The starting design is a nanobody directed at a PKD domain-containing protein from Methanosarcina.

Target sequence: MTVKNAAGSNTVTKTEYIKIITKPVANFTSSVTSGKAPLNVKFTDTSTGTASSWIWNFGDGSKSFVENPTHKYSKAGTYTVNLTVKNASGSNTVTKTDYIKVVTKTVA

Starting nanobody: QVQLVESGGGLVQPGGSLRLSCVASGFTISSDPDYDVGWFRQAPGKEREGLSLIDSRTGIPTSYSDSVKGRFTISRDNAKNTVYLQMNSLKPEDTAVYYCVAVKTLPGDFEFYWGQGTQVTVSS

Backbone model:
């Protein structure tokens, strides 16, 4: 804080401080990574850098912009999941290739 | 040009209901895979909060924000190119400007196209 001469700085005011926002770093975890169809997976955002918005791609054509979504995988398959997070300074994406493995229900 | 026009806001008492509408133009909500439509809100002095998103291909809503789950329902009418937000059991903390948002997916990023917003006030 710089103090001017008495006439100029008598009214040193900190009415607003500048928020310094760094670009976020995307990351996530999940409740499980495999199971039988249909599989419900709880995803948890573990990103740093104070994100204000989120886009999930679950690899089965579905998306979400909820921070911590629960997603149901209805079909057997292996799914790549990504999370893109964004704040005023920018965006960042994490991709976990072949992250969710859903197998067919046993028919017997 | 992508445009979103919200309507249906207003003053309502606690426990009441409202239905918001969002008419889209410049894209087709049911067939343009680049654009998914959802709702955000911003309460006074708060950050914007994402509520729910409709998948453009399937028309199936994604998970709702915990703050509205069980009370709010997103839907769409493909013939009218319109997305709705049915808000039930409204509380004072639901007071906010509600924005319709089209989310365009980009490589490694996304862009939001915002409507003008509609005010919802929940007060005795």
């Amino acid at each position: 804080m710089t103090v001017k001469n008495a006439a100029g700085s008598n009214t040193v005011t900190k009415t607003e401080y500048i928020k310094i926002i760094t670009k976020p770093v995307a990351n996530f975890t999940s409740s499980v990574t495999s199971g039988k169809a249909p599989l419900n997976v709880k995803f948890t955002d573990t990103s740093t850098g104070t994100a204000s918005s989120w886009i999930w791609n679950f690899g089965d054509g579905s998306k979400s912009f909820v921070e911590n979504p629960t997603h149901k995988y209805s079909k057997a398959g292996t799914y790549t999941v990504n999370l893109t997070v964004k704040n005023a300074s920018g965006s960042n994406t994490v991709t976990k290739t072949d992250y969710i493995k859903v197998v067919t229900k046993t028919v017997a | 040009q992508v445009q979103l026009v919200e309507s249906g806001g207003g003053l309502v008492q606690p426990g009441g209901s409202l239905r918001l509408s969002c008419v889209a133009s410049g894209f087709t909500i049911s067939s343009d895979p680049d654009y998914d439509v959802g709702w955000f809100r911003q309460a006074p002095g708060k950050e914007r909060e994402g509520l729910s998103l409709i998948d453009s291909r399937t028309g199936i809503p994604t998970s709702y924000s915990d703050s509205v789950k069980g009370r709010f329902t997103i839907s769409r009418d493909n013939a009218k190119n319109t997305v709705y937000l049915q808000m039930n059991s409204l509380k004072p903390e639901d007071t906010a400007v509600y924005y319709c948002v089209a989310v365009k997916t980009l490589p490694g990023d996304f862009e939001f196209y915002w409507g003008q917003g509609t005010q919802v006030t929940v007060s005795s």

Every structure and every effect on binding described here is computed, not measured. Numbering is sequential along each chain, not an antibody scheme, and residues belong to the binder unless marked as the target's.

The nanobody sits across target strands and a neighbouring loop. Framework Phe40, CDR2 Leu53 and CDR3 Val103 gather around target Phe65 in that loop, while CDR1 Asp36 forms a salt bridge with target Lys63. Over the strands, CDR3 lays Phe110 against target Ser53, Ile55, Thr84 and Lys86, and Asp109 pairs with that lysine.

## Trial 1: position 110

If the binder takes isoleucine in place of Phe110, predicted binding goes down. The ring covered a strand patch around target Ile55, which a smaller, branched side chain may fill poorly. The variant cannot be placed reliably, so its contacts are unknown.

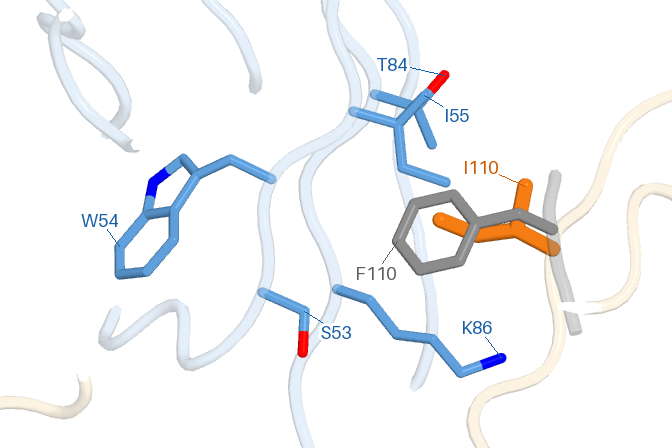
Isoleucine (orange) in place of Phe110 (gray), with target residues including Ile55, Thr84 and Lys86 in blue. Dashes in these pictures mark polar contacts in a single prediction; the text counts only contacts that most of the models share.

## Trial 2: positions 105 and 109

Here the substitutions are histidine in place of Thr105 and isoleucine in place of Asp109: modelled binding worsens. Thr105 hydrogen-bonded to target Lys63, and Asp109 engaged target Lys86 and Ser91. Isoleucine cannot make those polar interactions, but no dependable pose emerges, and either change could be responsible.

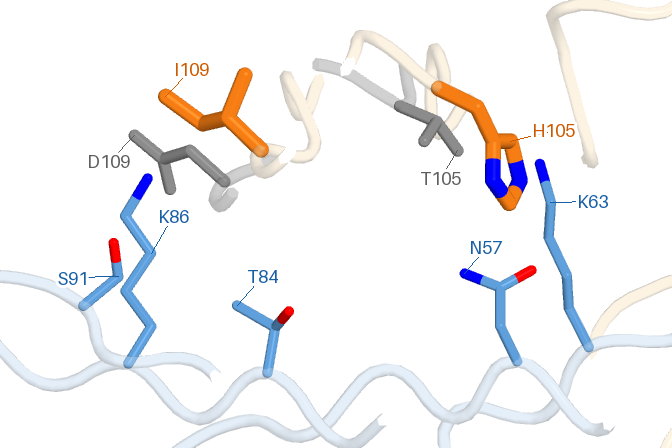
His105 and Ile109 laid onto the earlier pose, near target Lys63, Lys86 and Ser91.

## Trial 3: positions 53, 55 and 103

Carrying histidine in place of Leu53, leucine in place of Asp55 and alanine in place of Val103, the binder is predicted to attach much more firmly. Asp55 only grazed the target loop, whereas Leu55 rests against target Lys63, plausibly along its hydrocarbon stem. His53 and Ala103 keep only target Phe65, which gains Asp36 and Phe112 as neighbours and loses Phe40. The credit cannot be divided, and all three substitutions pass into the current lead.

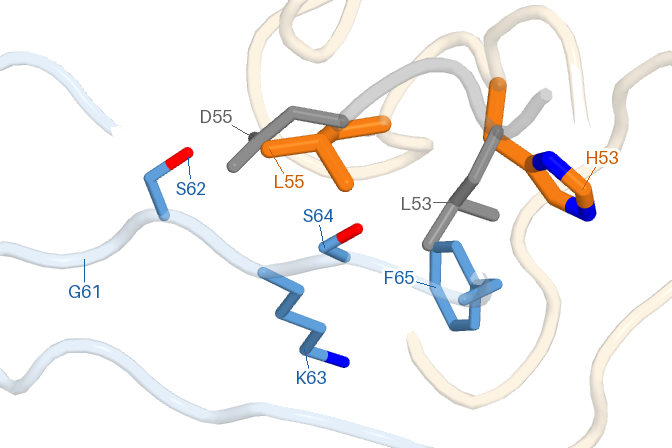
His53 and Leu55 replacing leucine and aspartate beside target Gly61 to Phe65.

## Trial 4: positions 35, 60 and 108

Against the current lead, arginine in place of Tyr35, threonine in place of Ile60 and aspartate in place of Gly108 together likely lose on predicted binding. Positions 35 and 60 have no lasting target contact either way, and the backbone hydrogen bond from 108 to target Ser91 survives. These contacts leave the loss unexplained.

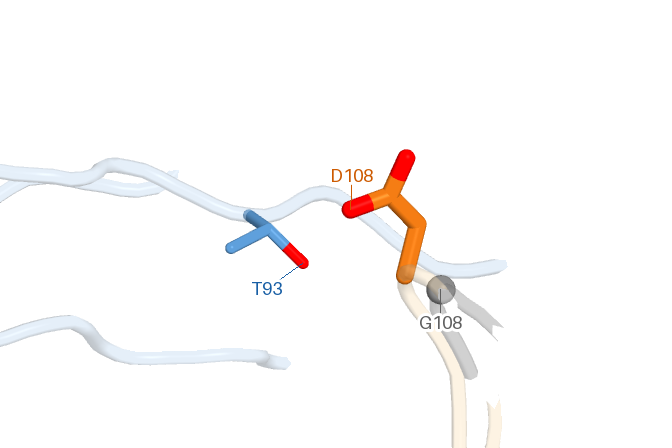
Aspartate in place of Gly108, near target Thr93.

## Trial 5: position 62

With aspartate in place of Thr62, computed affinity appears far lower than the current lead's. Threonine brushed target Lys63 and Phe65; aspartate brushes target Ser62 and Lys63, and the binder shifts. The new charge forms no salt bridge, which may be costly in this setting.

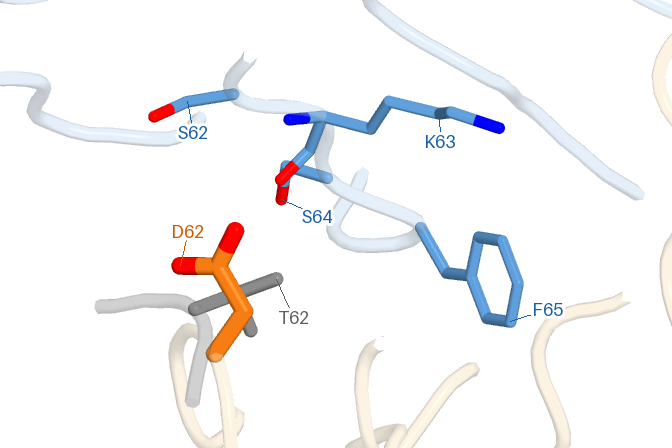
Aspartate in place of Thr62, beside target Ser62 to Phe65.

## Trial 6: position 36

As I read the prediction, glutamate in place of Asp36 is a loss for binding. The salt bridge to target Lys63 and the contact with target Phe65 both fade to glancing encounters. Charge is unchanged, so the extra methylene probably misplaces the carboxylate.

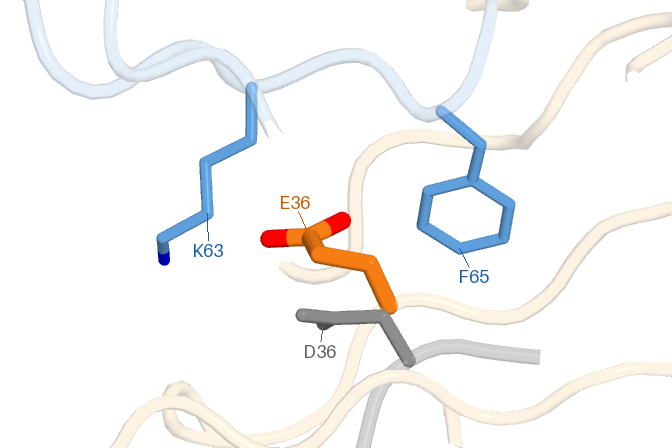
Glutamate in place of Asp36, with target Lys63 and Phe65.

## Trial 7: position 29

If valine goes in place of Ile29, binding is expected to rise. Neither residue holds a target contact, so the effect is presumably indirect, perhaps through the shape of CDR1. Elsewhere, Leu55 now reaches target Ser62 and Phe112 reaches target Ile55. Val29 is carried forward.

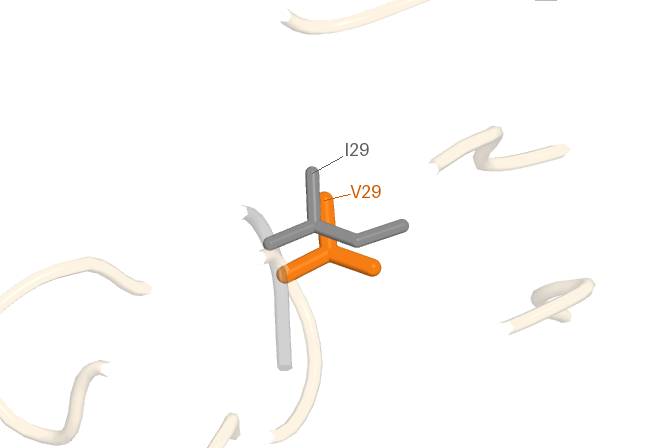
Valine in place of Ile29, with no target residue close enough to draw.

## Trial 8: position 33

The substitution here is serine in place of Pro33: predicted binding worsens. Proline only skimmed target Lys63, and serine makes no persistent contact. Since proline restricts the backbone, its removal may loosen CDR1.

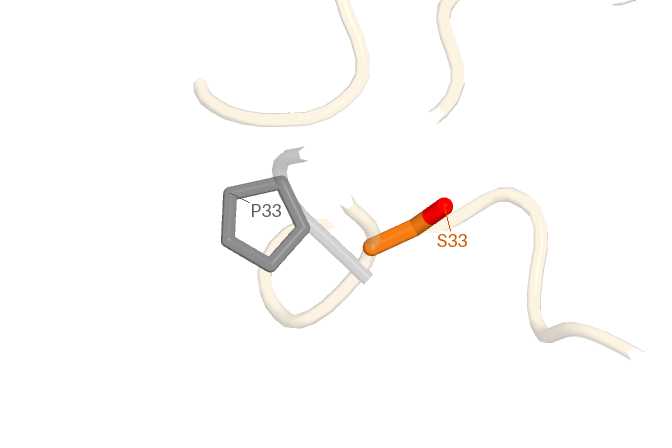
Serine in place of Pro33, with the old binder laid onto the new pose.

## Trial 9: positions 103, 110 and 112

Carrying valine in place of Ala103, tyrosine in place of Phe110 and proline in place of Phe112, the binder is expected to attach far less firmly. Ala103 met target Phe65, and both rings lay against target Ser53 and Ile55. Proline removes a ring and could distort CDR3, but the variant has no trustworthy pose and the cause is not isolated.

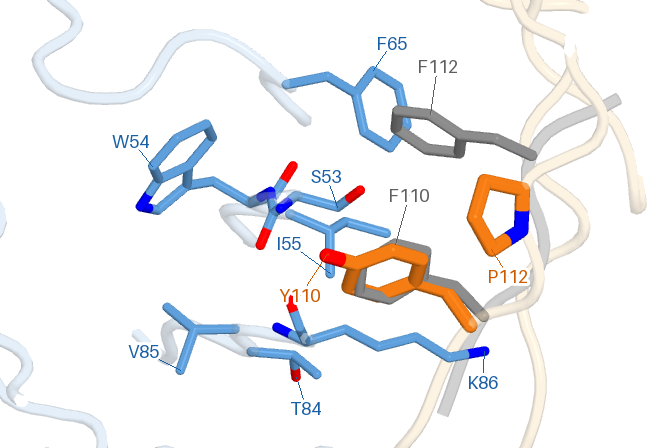
Tyr110 and Pro112 replacing phenylalanines near target Ile55, Phe65 and Lys86.

## Trial 10: position 53

Against the current lead, leucine in place of His53 likely loses on modelled binding. Leucine keeps target Phe65 and adds target Ser64, while Asp66 gains a salt bridge to target Lys42. Phe40 returns to target Phe65, but Asp36 and Ala103 leave it. This mixed exchange offers no clear explanation.

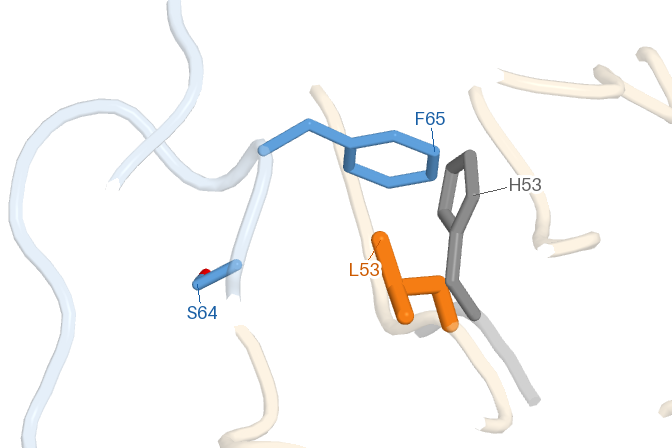
Leucine in place of His53, with target Ser64 and Phe65.

## Trial 11: positions 53 and 111

With leucine in place of His53 and aspartate in place of Glu111, predicted affinity appears higher. Glu111 hardly reached target Lys86; Asp111 forms a salt bridge with it, as Asp109 releases target Lys86 and Ser91. The binder shifts, spreading Leu53 along target Lys63 to Phe65 and bringing Phe40 against target Ser53, Trp54 and Phe65.

Leu53 alone was unfavourable, so Asp111 makes the difference in this pair, perhaps because the shorter acid suits the new seating. Both join the current lead.

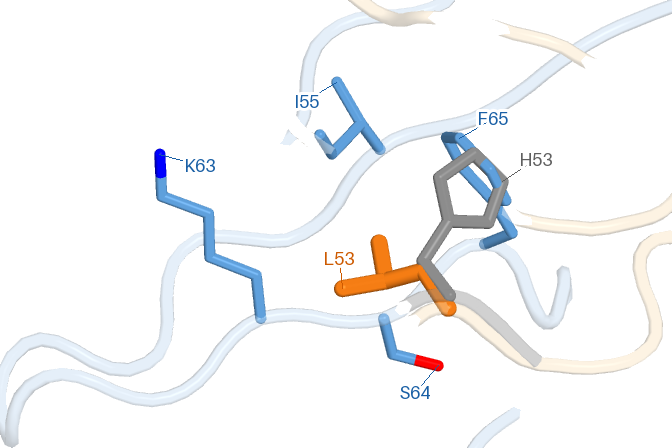
Leucine in place of His53 near target Ile55 and Lys63 to Phe65, with the old binder laid onto the new pose.

## Trial 12: positions 62 and 110

To my eye, aspartate in place of Thr62 with glutamine in place of Phe110 is a non-event for predicted binding. Asp62 keeps the hydrogen bond to the backbone of target Lys63 and adds one to target Ser62. Gln110 retains target Thr84 but loses target Thr93. The shifted pose may make both positions more tolerant than before, or the effects may cancel. Neither substitution is kept.

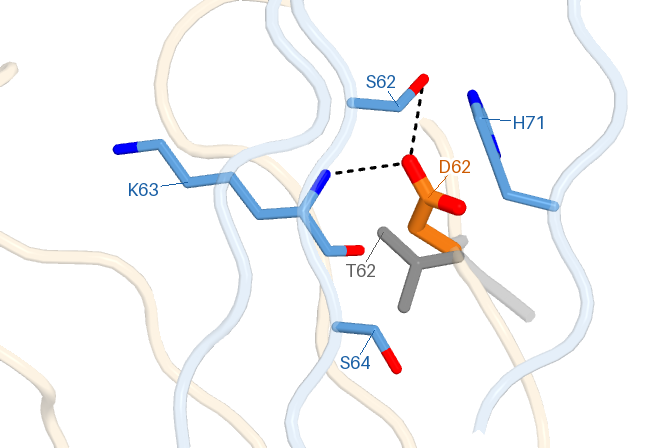
Aspartate in place of Thr62, near target Ser62, Lys63, Ser64 and His71.

## Trial 13: positions 61 and 111

If the binder takes valine in place of Pro61 and glutamate in place of Asp111, computed binding falls. The salt bridge with target Lys86 passes back to Asp109, and Phe40 leaves target Ser53 and Trp54 as the pose moves. This supports a role for Asp111, although position 61, without stable target contact, could act indirectly.

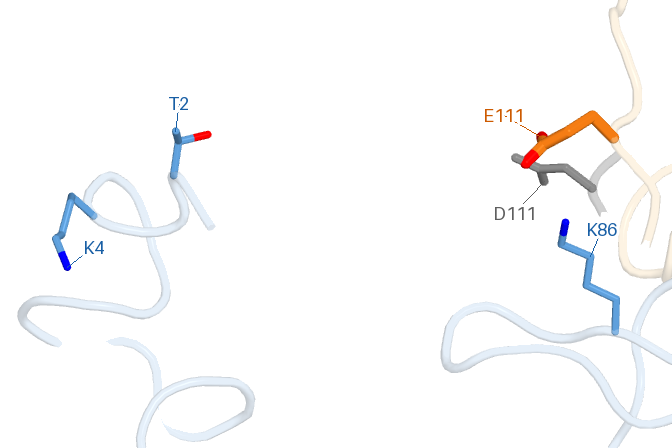
Glutamate in place of Asp111, with target Thr2, Lys4 and Lys86.

## Trial 14: positions 53 and 113

Consider tyrosine in place of Leu53 with phenylalanine in place of Tyr113: predicted binding worsens sharply. Leu53 lay along target Lys63 to Phe65, while Tyr113 had no regular target partner. Crowding at 53 is plausible, but two changes and an uncertain pose leave it unproven.

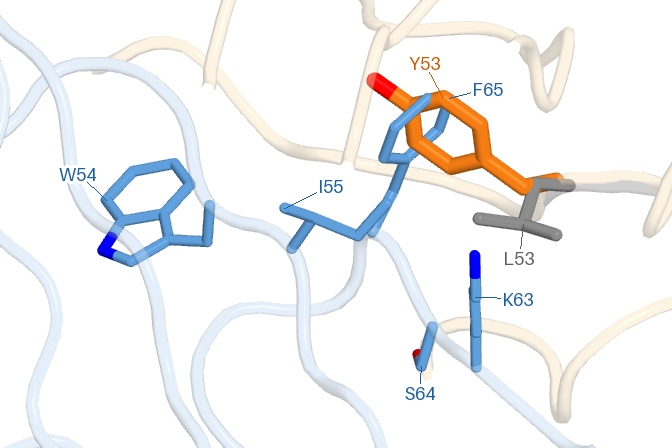
Tyrosine in place of Leu53, laid onto the earlier pose near target Trp54, Ile55 and Phe65.

## Trial 15: position 31

Carrying threonine in place of Ser31, the binder is modelled to attach about as firmly. Neither small hydroxyl side chain engages the target consistently, and the current lead keeps serine.

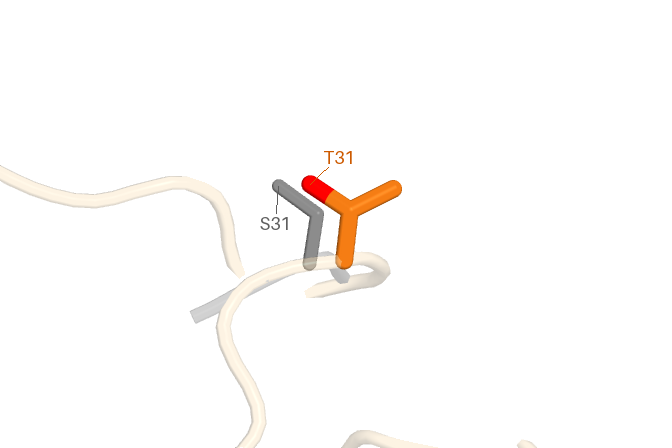
Threonine in place of Ser31, with no target residue near enough to draw.

## Trial 16: positions 38, 101 and 105

Against the current lead, isoleucine in place of Gly38, leucine in place of Val101 and aspartate in place of Thr105 likely lose heavily on predicted binding. Ile38 presses on target Phe65, which glycine scarcely met, while Leu101 and Phe40 lose it in a shifted pose. Asp105 trades target Ile55 for a salt bridge with target Lys63. Added bulk may displace packing that the new ion pair cannot replace.

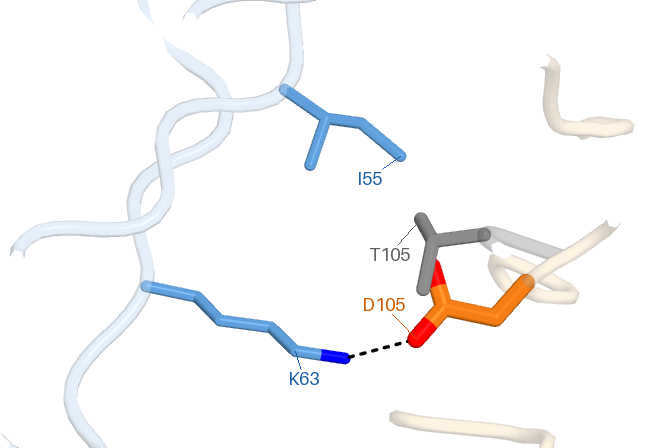
Aspartate in place of Thr105, with target Ile55 and Lys63.

## Trial 17: positions 38 and 112

With tryptophan in place of Gly38 and tyrosine in place of Phe112, computed affinity seems far lower. Gly38 sat at the edge of target Phe65, and Phe112 covered target Ser53 to Ile55 and Lys86. No credible pose results. Bulk at 38 is again suspect, though the added hydroxyl could also interfere.

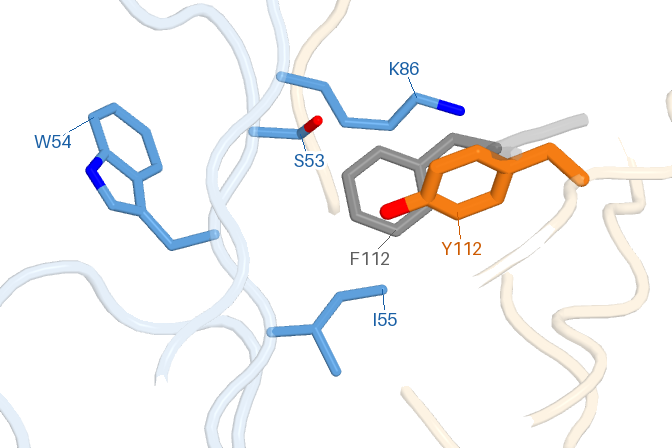
Tyrosine in place of Phe112, with target Ser53, Trp54, Ile55 and Lys86.

## What the target wants

The best design is that of trial 11: QVQLVESGGGLVQPGGSLRLSCVASGFTVSSDPDYDVGWFRQAPGKEREGLSLILSRTGIPTSYSDSVKGRFTISRDNAKNTVYLQMNSLKPEDTAVYYCVAAKTLPGDFDFYWGQGTQVTVSS

It differs from the start by Val29, Leu55, Ala103 and Asp111, position 53 having returned to leucine. Its predicted binding is far better than the start's, with moderate confidence in the modelled interface.

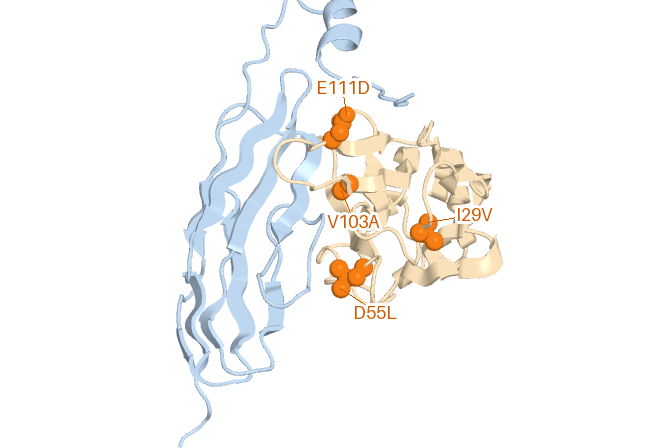
The final complex, with the target pale blue, the binder pale orange and side chains that differ from the start as orange spheres.

The predictions favor a hydrophobic cradle for target Phe65, built from Phe40, Leu53, Val101 and Ala103, with Leu55 against target Lys63. They also favor aromatic cover for the strands, from Phe112 around target Trp54 and Ile55 and from Phe110 at target Thr84 and Thr93, though the latter ring may be replaceable in the final pose. Target Lys63 and Lys86 are best met by short acids at 36 and 111, where glutamate fares worse.

The predictions argue against serine in place of Pro33 and, more tentatively because the changes came in combination, against bulk at 38, tyrosine at 53 and replacing Phe112. They favor preserving the close fit around target Phe65 over adding salt bridges at its expense.